Scientist: An isoleucine on a helix of the target sits beneath the CDR3 loop of our starting nanobody. The target is a DRBM domain-containing protein from Candolleomyces, possibly just one domain of it.

Its sequence is: MSDSTRDYIQMVHNQVAGSQWEHLPNRGSNLHAVRLLVNGVEQGRATATRRNTAKKIIAYAYLRGLGWVPRDEEMES

The starting nanobody is: EVQLVESGGGTVQPGGSLRLSCEVSGTTVSSNLLGWDRQAPGKQRELVATISRGGRTDYADSVKGRFAISRDKDKNTVYLEMNNLKPEDTAVYYCDVKHRHRDIIVTLSSWGQGTQVTVSS

Predicted structure:
């Protein structure tokens, strides 16, 4: 897929206990709204044309904020 | 480690003004894309305004021309000046770290209780 260097979604699944993804209603739009929960507490959300794009960006931003991944220029542009 | 604490909410009459504050700790206001979201009961969380690391501001159409986001590097604080308030602005307002990738904005929950703004009709 688009996991050339890192698969951030898989990293969250493997390394963040209690993580879950929730799809949010987005009426009147063809965009997908998604949030990341950890033990029921929201850690981030985004809206994108594709679900996995939103998930990947949230996962990167979350892991980056924890200091668990290095800066990824593809995710920062 | 990064925490954002919102304050300055209250109850005002339509047409009134409020200034919200967001005290930032664990990082600096100038090194982050920051913004305000709001959520009214039964409605989706809505992006209100952002301020970039370079100081560029952006606003939701529903508040453009009425709200102004700014920051104070010395106080490490982000502000939302809200003018000409309307009942539809009633919501809990949250200050959050954002991450932008192209046209997508991620809201990272730094977790705060938000600050309630009520515009009584």
């Amino acid at each position: 897929m688009s996991d050339s260097t890192r698969d951030y979604i898989q990293m969250v699944h493997n390394q963040v206990a209690g993580s879950q993804w929730e799809h949010l209603p987005n009426r009147g739009s063809n965009l997908h709204a998604v949030r990341l929960l950890v033990n029921g507490v929201e850690q981030g959300r985004a809206t994108a044309t594709r679900r996995n794009t939103a998930k990947k960006i949230i996962a990167y931003a979350y892991l980056r904020g924890l200091g668990w991944v290095p800066r990824d220029e593809e995710m920062e542009s | 480690e990064v925490q954002l604490v919102e304050s300055g909410g209250g109850t005002v009459q339509p047409g009134g003004s409020l200034r919200l504050s967001c005290e930032v700790s664990g990082t600096t206001v100038s090194s982050n894309l920051l913004g305000w979201d709001r959520q009214a009961p039964g409605k989706q969380r809505e992006l209100v305004a952002t301020i970039s690391r370079g100081g560029r501001t952006d606003y939701a159409d529903s508040v453009k021309g009425r709200f102004a986001i700014s920051r104070d590097k010395d106080k490490n604080t982000v502000y939302l000046e809200m003018n000409n308030l309307k009942p539809e602005d009633t919501a809990v307002y949250y200050c959050d770290v954002k991450h932008r990738h192209r046209d997508i904005i991620v809201t990272l929950s730094s977790w705060g209780q938000g600050t309630q703004v009520t515009v009584s009709s």

How do they meet?

Colleague: Every structure and binding outcome here is computed from a predicted interface, not measured. Numbering runs sequentially along each chain, without an antibody scheme. That isoleucine is target Ile57, touched by the binder's His101, Ile104 and Val106. Further along CDR3, Thr107 and Ser109 form backbone hydrogen bonds with Arg45 and Gln43 on a target strand. Each variant carries mutations in the binder and is compared with the parent, the best design so far.

Scientist: Is the Arg102→His variant, in CDR3, predicted to bind worse?

Colleague: Yes, worse. Arg102 pairs its backbone with that of target Ser77, whereas the histidine variant has no reliable modelled placement. Histidine could make the same backbone bond, so this contact doesn't explain the loss.

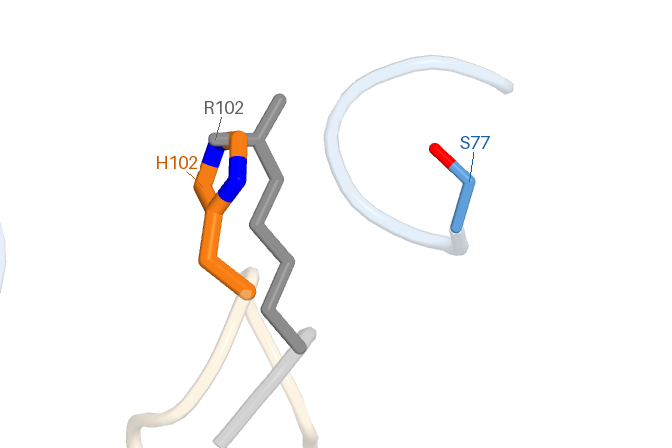
Arg102→His near target Ser77, with the old side chain gray, the new one orange and target residues blue. The close-ups each come from a single predicted structure, whose polar contacts are dashed; only those that persist from model to model count as bonds in the text.

Scientist: Is Ser109→His an upgrade in predicted binding?

Colleague: No, it's a sideways move, and the parent stays. Serine lies against target Gln43 and bonds to its backbone, while histidine only brushes Glu42 and Gln43. Why that costs so little is unclear.

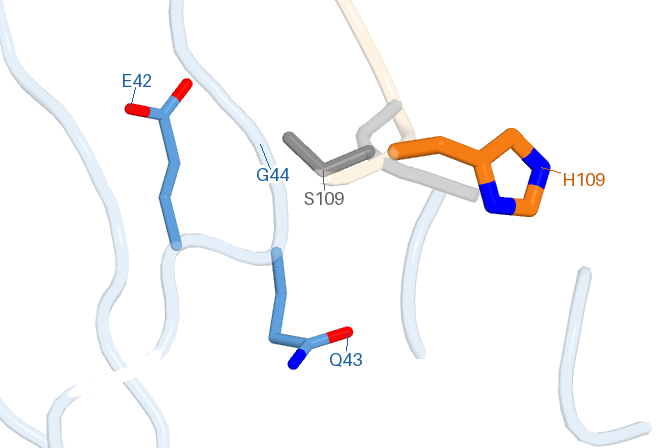
Ser109→His beside target Glu42, Gln43 and Gly44.

Scientist: Does modelled binding survive Ile105→Phe with Ser109→Glu intact?

Colleague: No, it weakens. Ile105 only grazes target Arg45 and Ala46, Ser109 pairs with Gln43, and the variant's position is uncertain. Glutamate may be repelled by target Glu42, but the two mutations aren't separated.

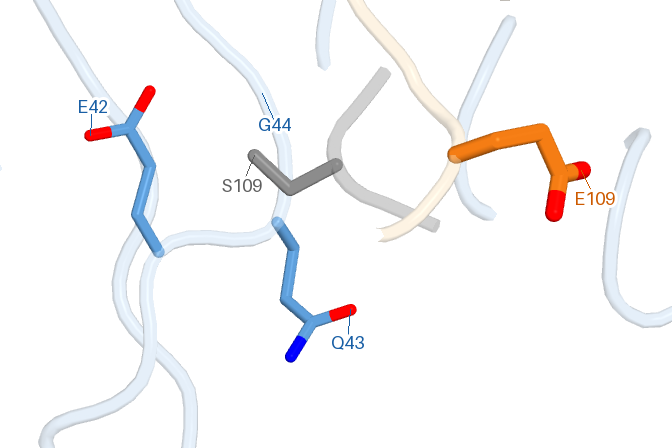
Ser109→Glu beside target Glu42, Gln43 and Gly44.

Scientist: Is predicted binding gained or reduced with Leu34→Met and His99→Tyr?

Colleague: Reduced, with no dependable arrangement of the complex. Leu34, in CDR1, has no steady target contact. His99 rests against target Tyr60, Ala61 and Glu76 and hydrogen-bonds to the Met75 backbone. Tyrosine may be too large for that niche, though the methionine could also matter.

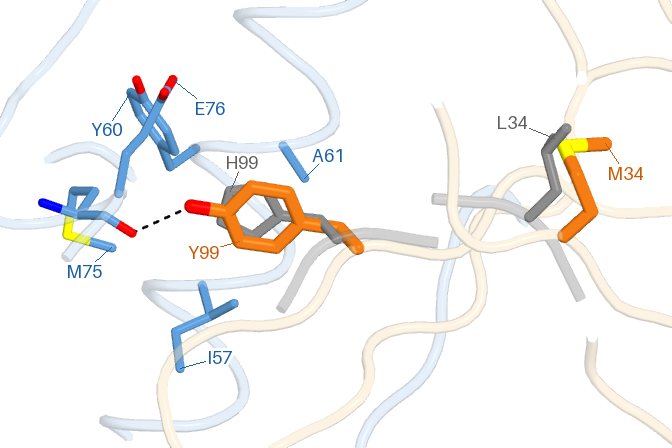
His99→Tyr and Leu34→Met, with target Tyr60, Ala61, Met75 and Glu76.

Scientist: Is binding expected to be worse or better with Arg100→Glu and Ile105→Asp?

Colleague: Far worse, and the binder finds no convincing position. Arg100 only skims target Met75 and Glu76, and Ile105 is similarly peripheral. The added negative charge might disturb CDR3 or sit poorly near the target's acidic tail.

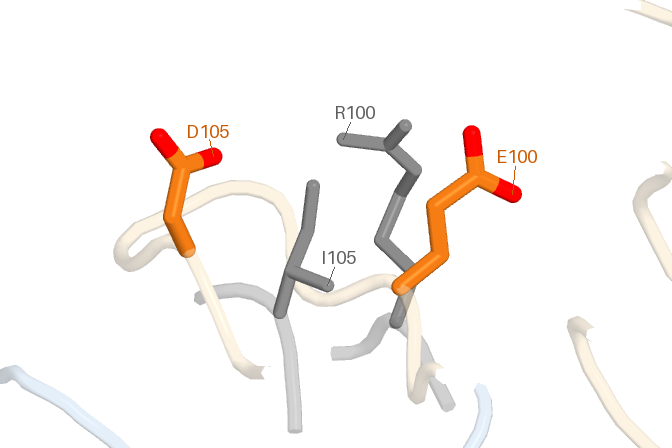
Ile105→Asp and Arg100→Glu, with no target residue close enough to draw.

Scientist: Does Val106→Thr weaken the predicted interaction?

Colleague: Yes, it does. Valine nestles against target Ala46, Ile57 and Ile58, between strand and helix, and the variant can't be placed with confidence. Threonine has nearly the same shape but swaps a methyl for a hydroxyl, which suggests this greasy patch disfavors polar groups.

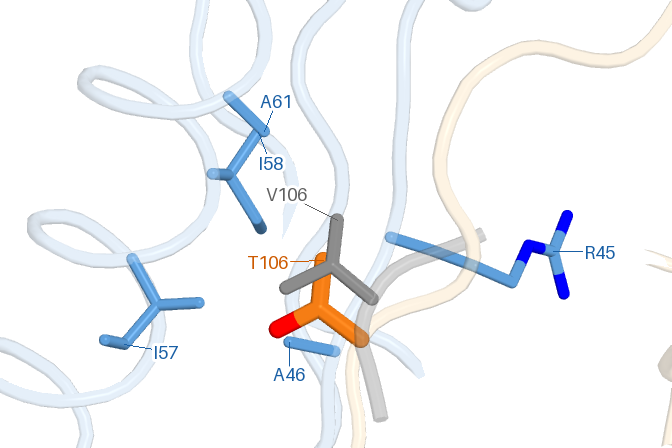
Val106→Thr among target Ala46, Ile57, Ile58 and Ala61.

Scientist: Is the variant with Ser31→Thr and Ser109→Arg expected to bind worse?

Colleague: No, better, and it becomes the parent. Arg109 keeps the backbone bond to target Gln43 and lies along Val41, Glu42 and Gln43. Its length and positive charge plausibly suit that spot. Position 31, in CDR1, has no steady contact either way, but can't be ruled out.

Elsewhere, binder Ser30 now touches target Arg64, and binder Asn32 hydrogen-bonds to target Glu76. In the framework, Gln44 loses its bond to target Pro25, and the binder's Arg45 is no longer close to the target's like-charged Arg45.

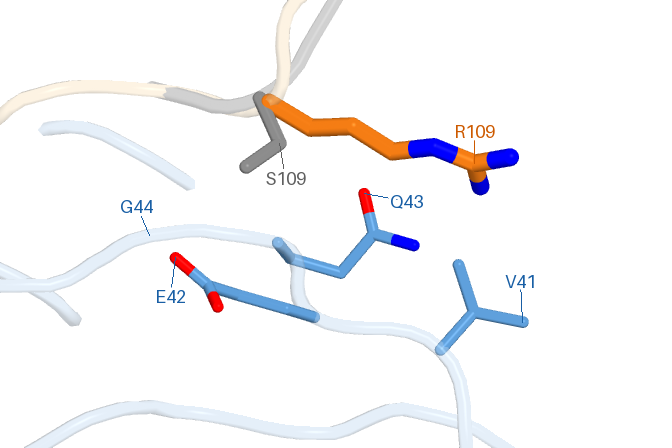
Ser109→Arg beside target Val41, Glu42 and Gln43.

Scientist: Is Ser30→Thr with Arg102→Gly a predicted upgrade over this parent?

Colleague: No, it's about level, so neither is kept. Threonine touches target Arg64 as serine does. Glycine loses the backbone bond to target Ser77 and barely reaches it, suggesting that bond is dispensable here.

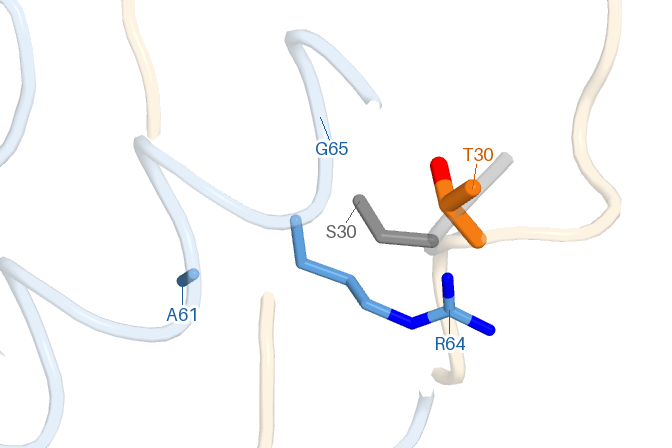
Ser30→Thr near target Ala61, Arg64 and Gly65.

Scientist: Does predicted binding survive Asn32→Phe, in CDR1?

Colleague: Yes, and it improves, so Phe32 is carried forward. Asparagine's hydrogen bond to target Glu76 gives way to a ring lying on Ala61, Arg64 and Gly65. The small alanine and glycine probably leave a flat stretch of helix for it to cover.

Binder Thr31 takes over bonding to Glu76, and binder Val29 replaces Ser30 against Arg64. Binder His101 loses a bond to the target's Ser77 backbone.

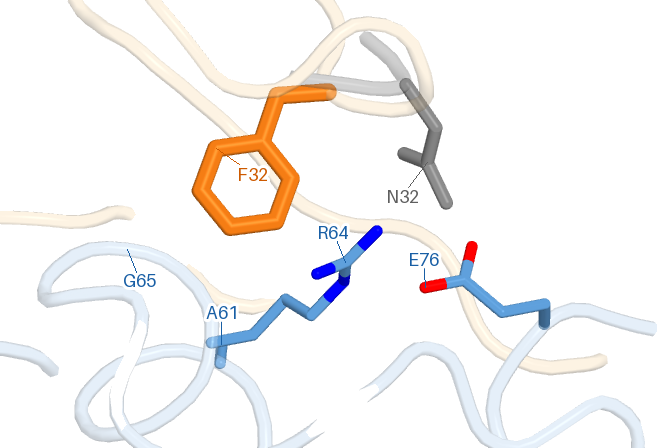
Asn32→Phe with target Ala61, Arg64, Gly65 and Glu76.

Scientist: Is computed binding gained or reduced with Val106→Gln?

Colleague: Greatly reduced. In this parent, valine sits against target Ile57, Ile58 and Ala61, and with glutamine no trustworthy complex emerges. A longer side chain with an amide needing hydrogen-bond partners seems a poor match for those hydrocarbons.

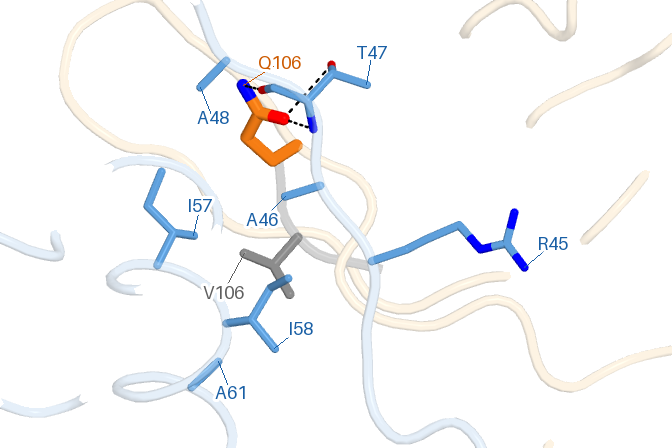
Val106→Gln among target Ala46, Ile57, Ile58 and Ala61.

Scientist: Is modelled binding worse or better with Thr31→His?

Colleague: Worse. Threonine touches target Glu76 and hydrogen-bonds to it. Histidine instead leans on target Arg64, which loses its contact with binder Val29. The small hydroxyl side chain seems better placed to reach the glutamate.

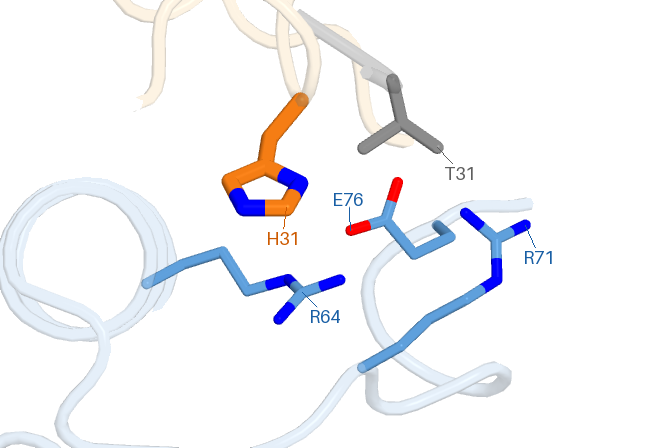
Thr31→His with target Arg64, Arg71 and Glu76.

Scientist: Do Val29→Leu and Ile105→Leu weaken the predicted interaction?

Colleague: Yes, they weaken it. Leu29 still meets target Arg64, and Leu105 grazes Arg45 and Ala46 just as isoleucine does. Binder Arg102 loses a hydrogen bond to the target's Ser2 backbone, but contacts at the mutated positions offer no explanation.

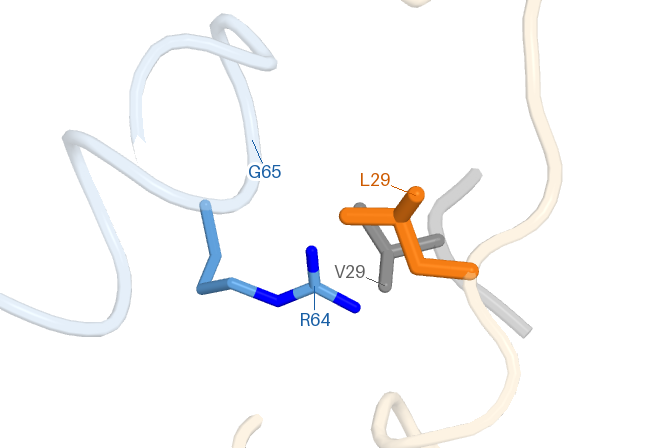
Val29→Leu near target Arg64 and Gly65.

Scientist: Is the variant with Arg102→Gln and Ile105→Asp predicted to bind worse?

Colleague: Yes, far worse. Arginine's bonds to target Ser2 and Ser77 give way to faint contact with Asp3, Thr53 and Ser77, while position 105 remains peripheral. Binder Val29 leaves target Arg64, binder Thr31 loses its bond to Glu76, and binder Arg53 approaches the like-charged target Arg71. Both variants containing Asp105 fare very badly, which casts suspicion on it without isolating it.

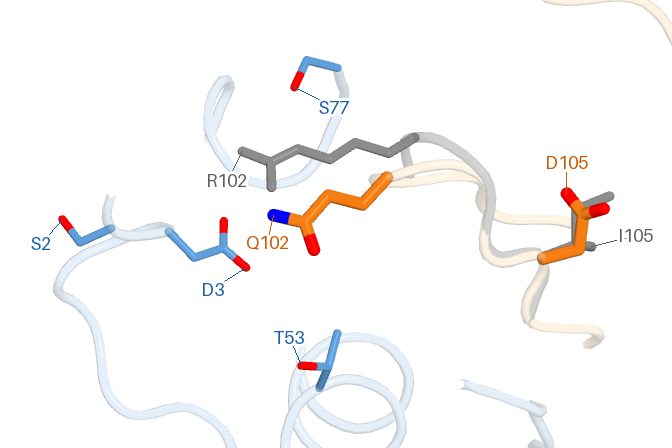
Arg102→Gln and Ile105→Asp, with target Ser2, Asp3, Thr53 and Ser77.

Scientist: Is Phe32→Val with Val106→Asn an upgrade in modelled binding?

Colleague: No, it's a large downgrade, with no reliable placement. The parent's two side chains cover the target helix at Ile57, Ile58, Ala61, Arg64 and Gly65. Shrinking one and making the other polar could each undermine that packing.

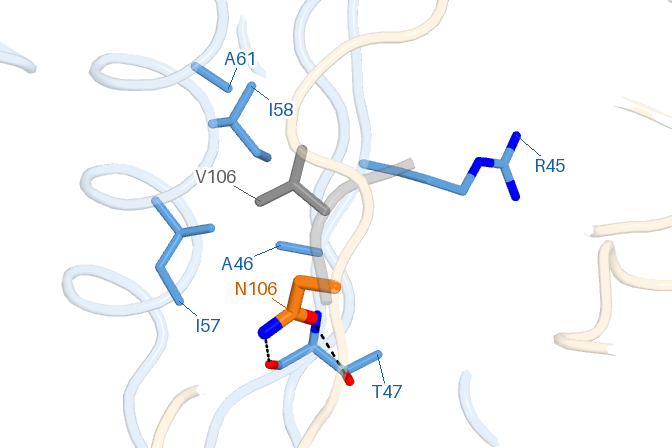
Val106→Asn among target Ala46, Ile57, Ile58 and Ala61.

Scientist: Does computed binding survive Thr28→Ile with Ile105→Leu intact?

Colleague: Yes, and it improves, making this the parent. Position 28, in CDR1, has no steady contact before or after, and position 105 still just brushes target Arg45 and Ala46. Binder Ile104 gains contact with target Thr53, so the effect may come through loop shape. Leu105 also appears in the losing pair with Leu29, so I can't credit it alone.

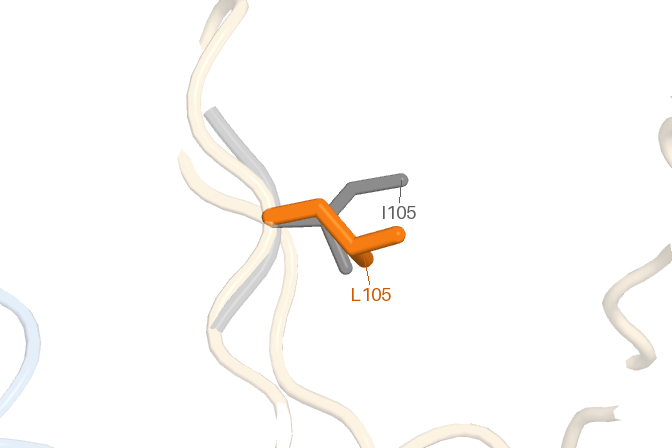
Ile105→Leu, with no target residue close enough to draw.

Scientist: Is predicted binding gained or reduced with Leu105→Pro and Val106→Arg?

Colleague: Sharply reduced, and the binder's position becomes uncertain. Arginine brings bulk and charge to where valine meets target Ile57, Ile58 and Ala61. Leu105 has little contact to lose, but proline could distort the backbone leading into the strand pairing.

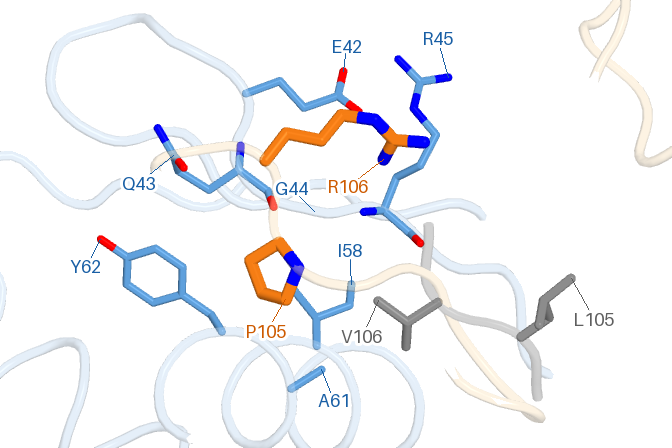
Val106→Arg and Leu105→Pro, laid onto the parent's pose, with target Gln43, Arg45, Ile58, Ala61 and Tyr62.

Scientist: Is binding expected to be worse or better with Leu108→Gly and Arg109→Lys?

Colleague: Worse. Leucine rests on target Ala61, whereas glycine only skims Gln43 and Gly44. Lysine keeps the backbone bond and packing with target Gln43 but lacks arginine's contact with Glu42. Binder Phe32 also loses target Gly65, though binder His101 gains Ser77. Thinner packing from either mutation could be responsible.

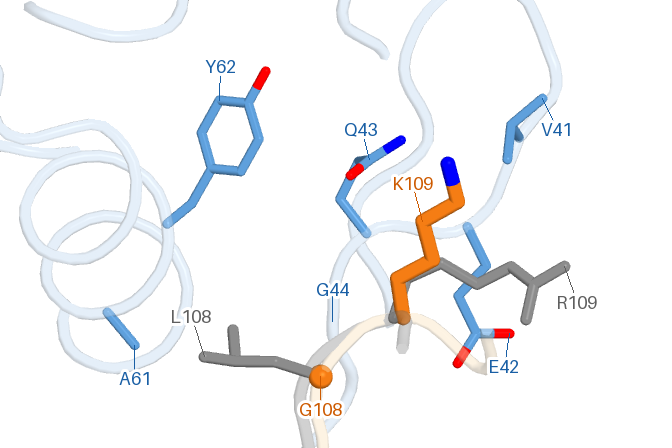
Arg109→Lys and Leu108→Gly, with target Glu42, Gln43, Gly44 and Ala61.

Scientist: Do Ile104→Leu and Leu108→Phe weaken the modelled interaction?

Colleague: No, it's essentially unaffected, and the parent stays. Position 104 still covers target Ala48, Thr53 and Ile57, and position 108 still covers Ala61. Binder His101 adds a bond to the target's Glu76 backbone. Both positions seem to accept another hydrophobic side chain, at least together.

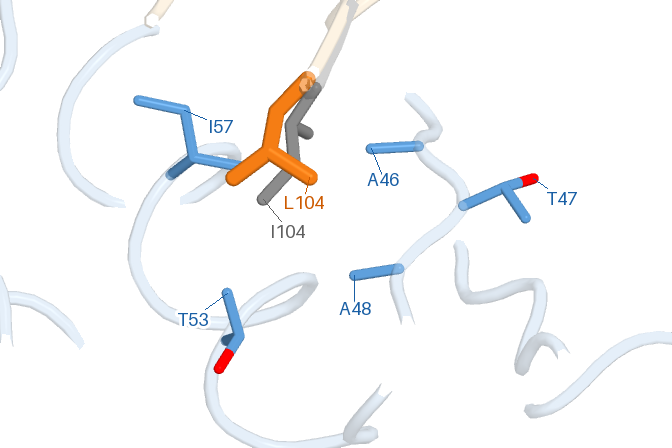
Ile104→Leu near target Ala48, Thr53 and Ile57.

Scientist: Is the variant with Leu105→Tyr and Val106→Thr predicted to bind worse?

Colleague: Yes, worse. Tyrosine, like leucine, hardly touches the target strand. Threonine keeps target Ile58 and Ala61 but loses Ile57, and binder Ile104 loses target Thr53. That agrees with the result for Val106→Thr alone, although tyrosine may contribute.

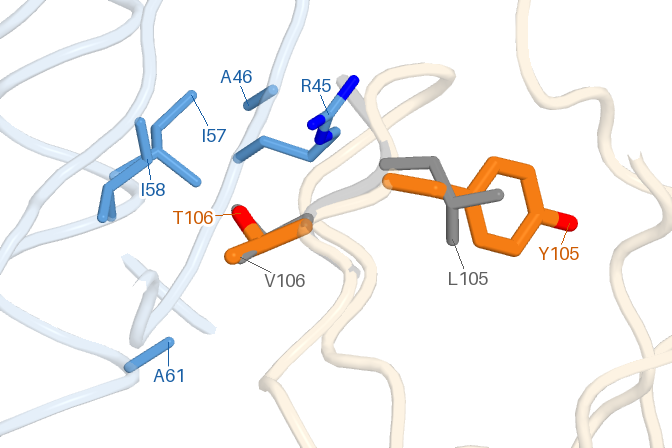
Val106→Thr and Leu105→Tyr, with target Arg45, Ala46, Ile57, Ile58 and Ala61.

Scientist: Which design is best overall?

Colleague: The one carrying Thr28→Ile, Ser31→Thr, Asn32→Phe, Ile105→Leu and Ser109→Arg. It is predicted to bind far better than the start, with a confidently modelled interface.

Its sequence is: EVQLVESGGGTVQPGGSLRLSCEVSGTIVSTFLLGWDRQAPGKQRELVATISRGGRTDYADSVKGRFAISRDKDKNTVYLEMNNLKPEDTAVYYCDVKHRHRDILVTLRSWGQGTQVTVSS

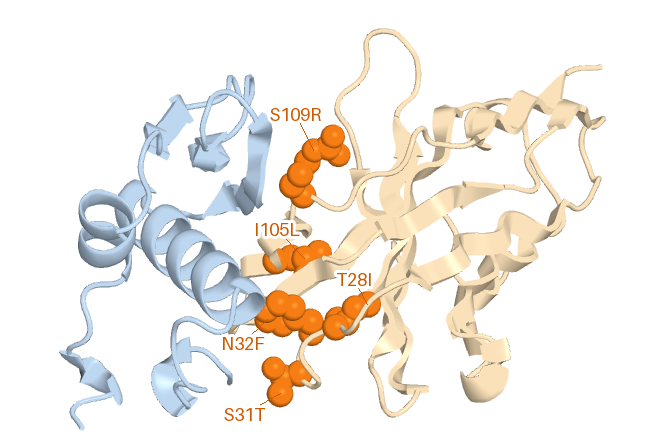
The whole final complex, with the target pale blue, the binder pale orange and side chains that differ from the start as orange spheres.

Scientist: So what does this target want from a binder?

Colleague: The predictions favor hydrophobic cover along the target helix from Thr53 to Gly65. The clearest case is the binder's compact Val106 against target Ile57, Ile58 and Ala61. Binder positions 104 and 108 flank it and appear to allow some choice of hydrophobic shape, while an aromatic ring at 32 extends the cover toward target Arg64, which binder Val29 also touches.

Around that patch, they favor backbone pairing from binder 107 and 109 to target Arg45 and Gln43, with Arg109 reaching Glu42 in the best design. At the target's tail, binder His99 and His101 bond to the Met75 and Glu74 backbones, and a small hydrogen-bonding side chain at binder 31 suits Glu76.

Above all, they disfavor polar or charged residues at binder 106, and they also count against histidine at 31 or 102. On the weaker evidence of paired mutations, they argue against acidic residues at 100, 105 or 109, proline at 105, tyrosine at 99, and shrinking the side chains at 32 or 108.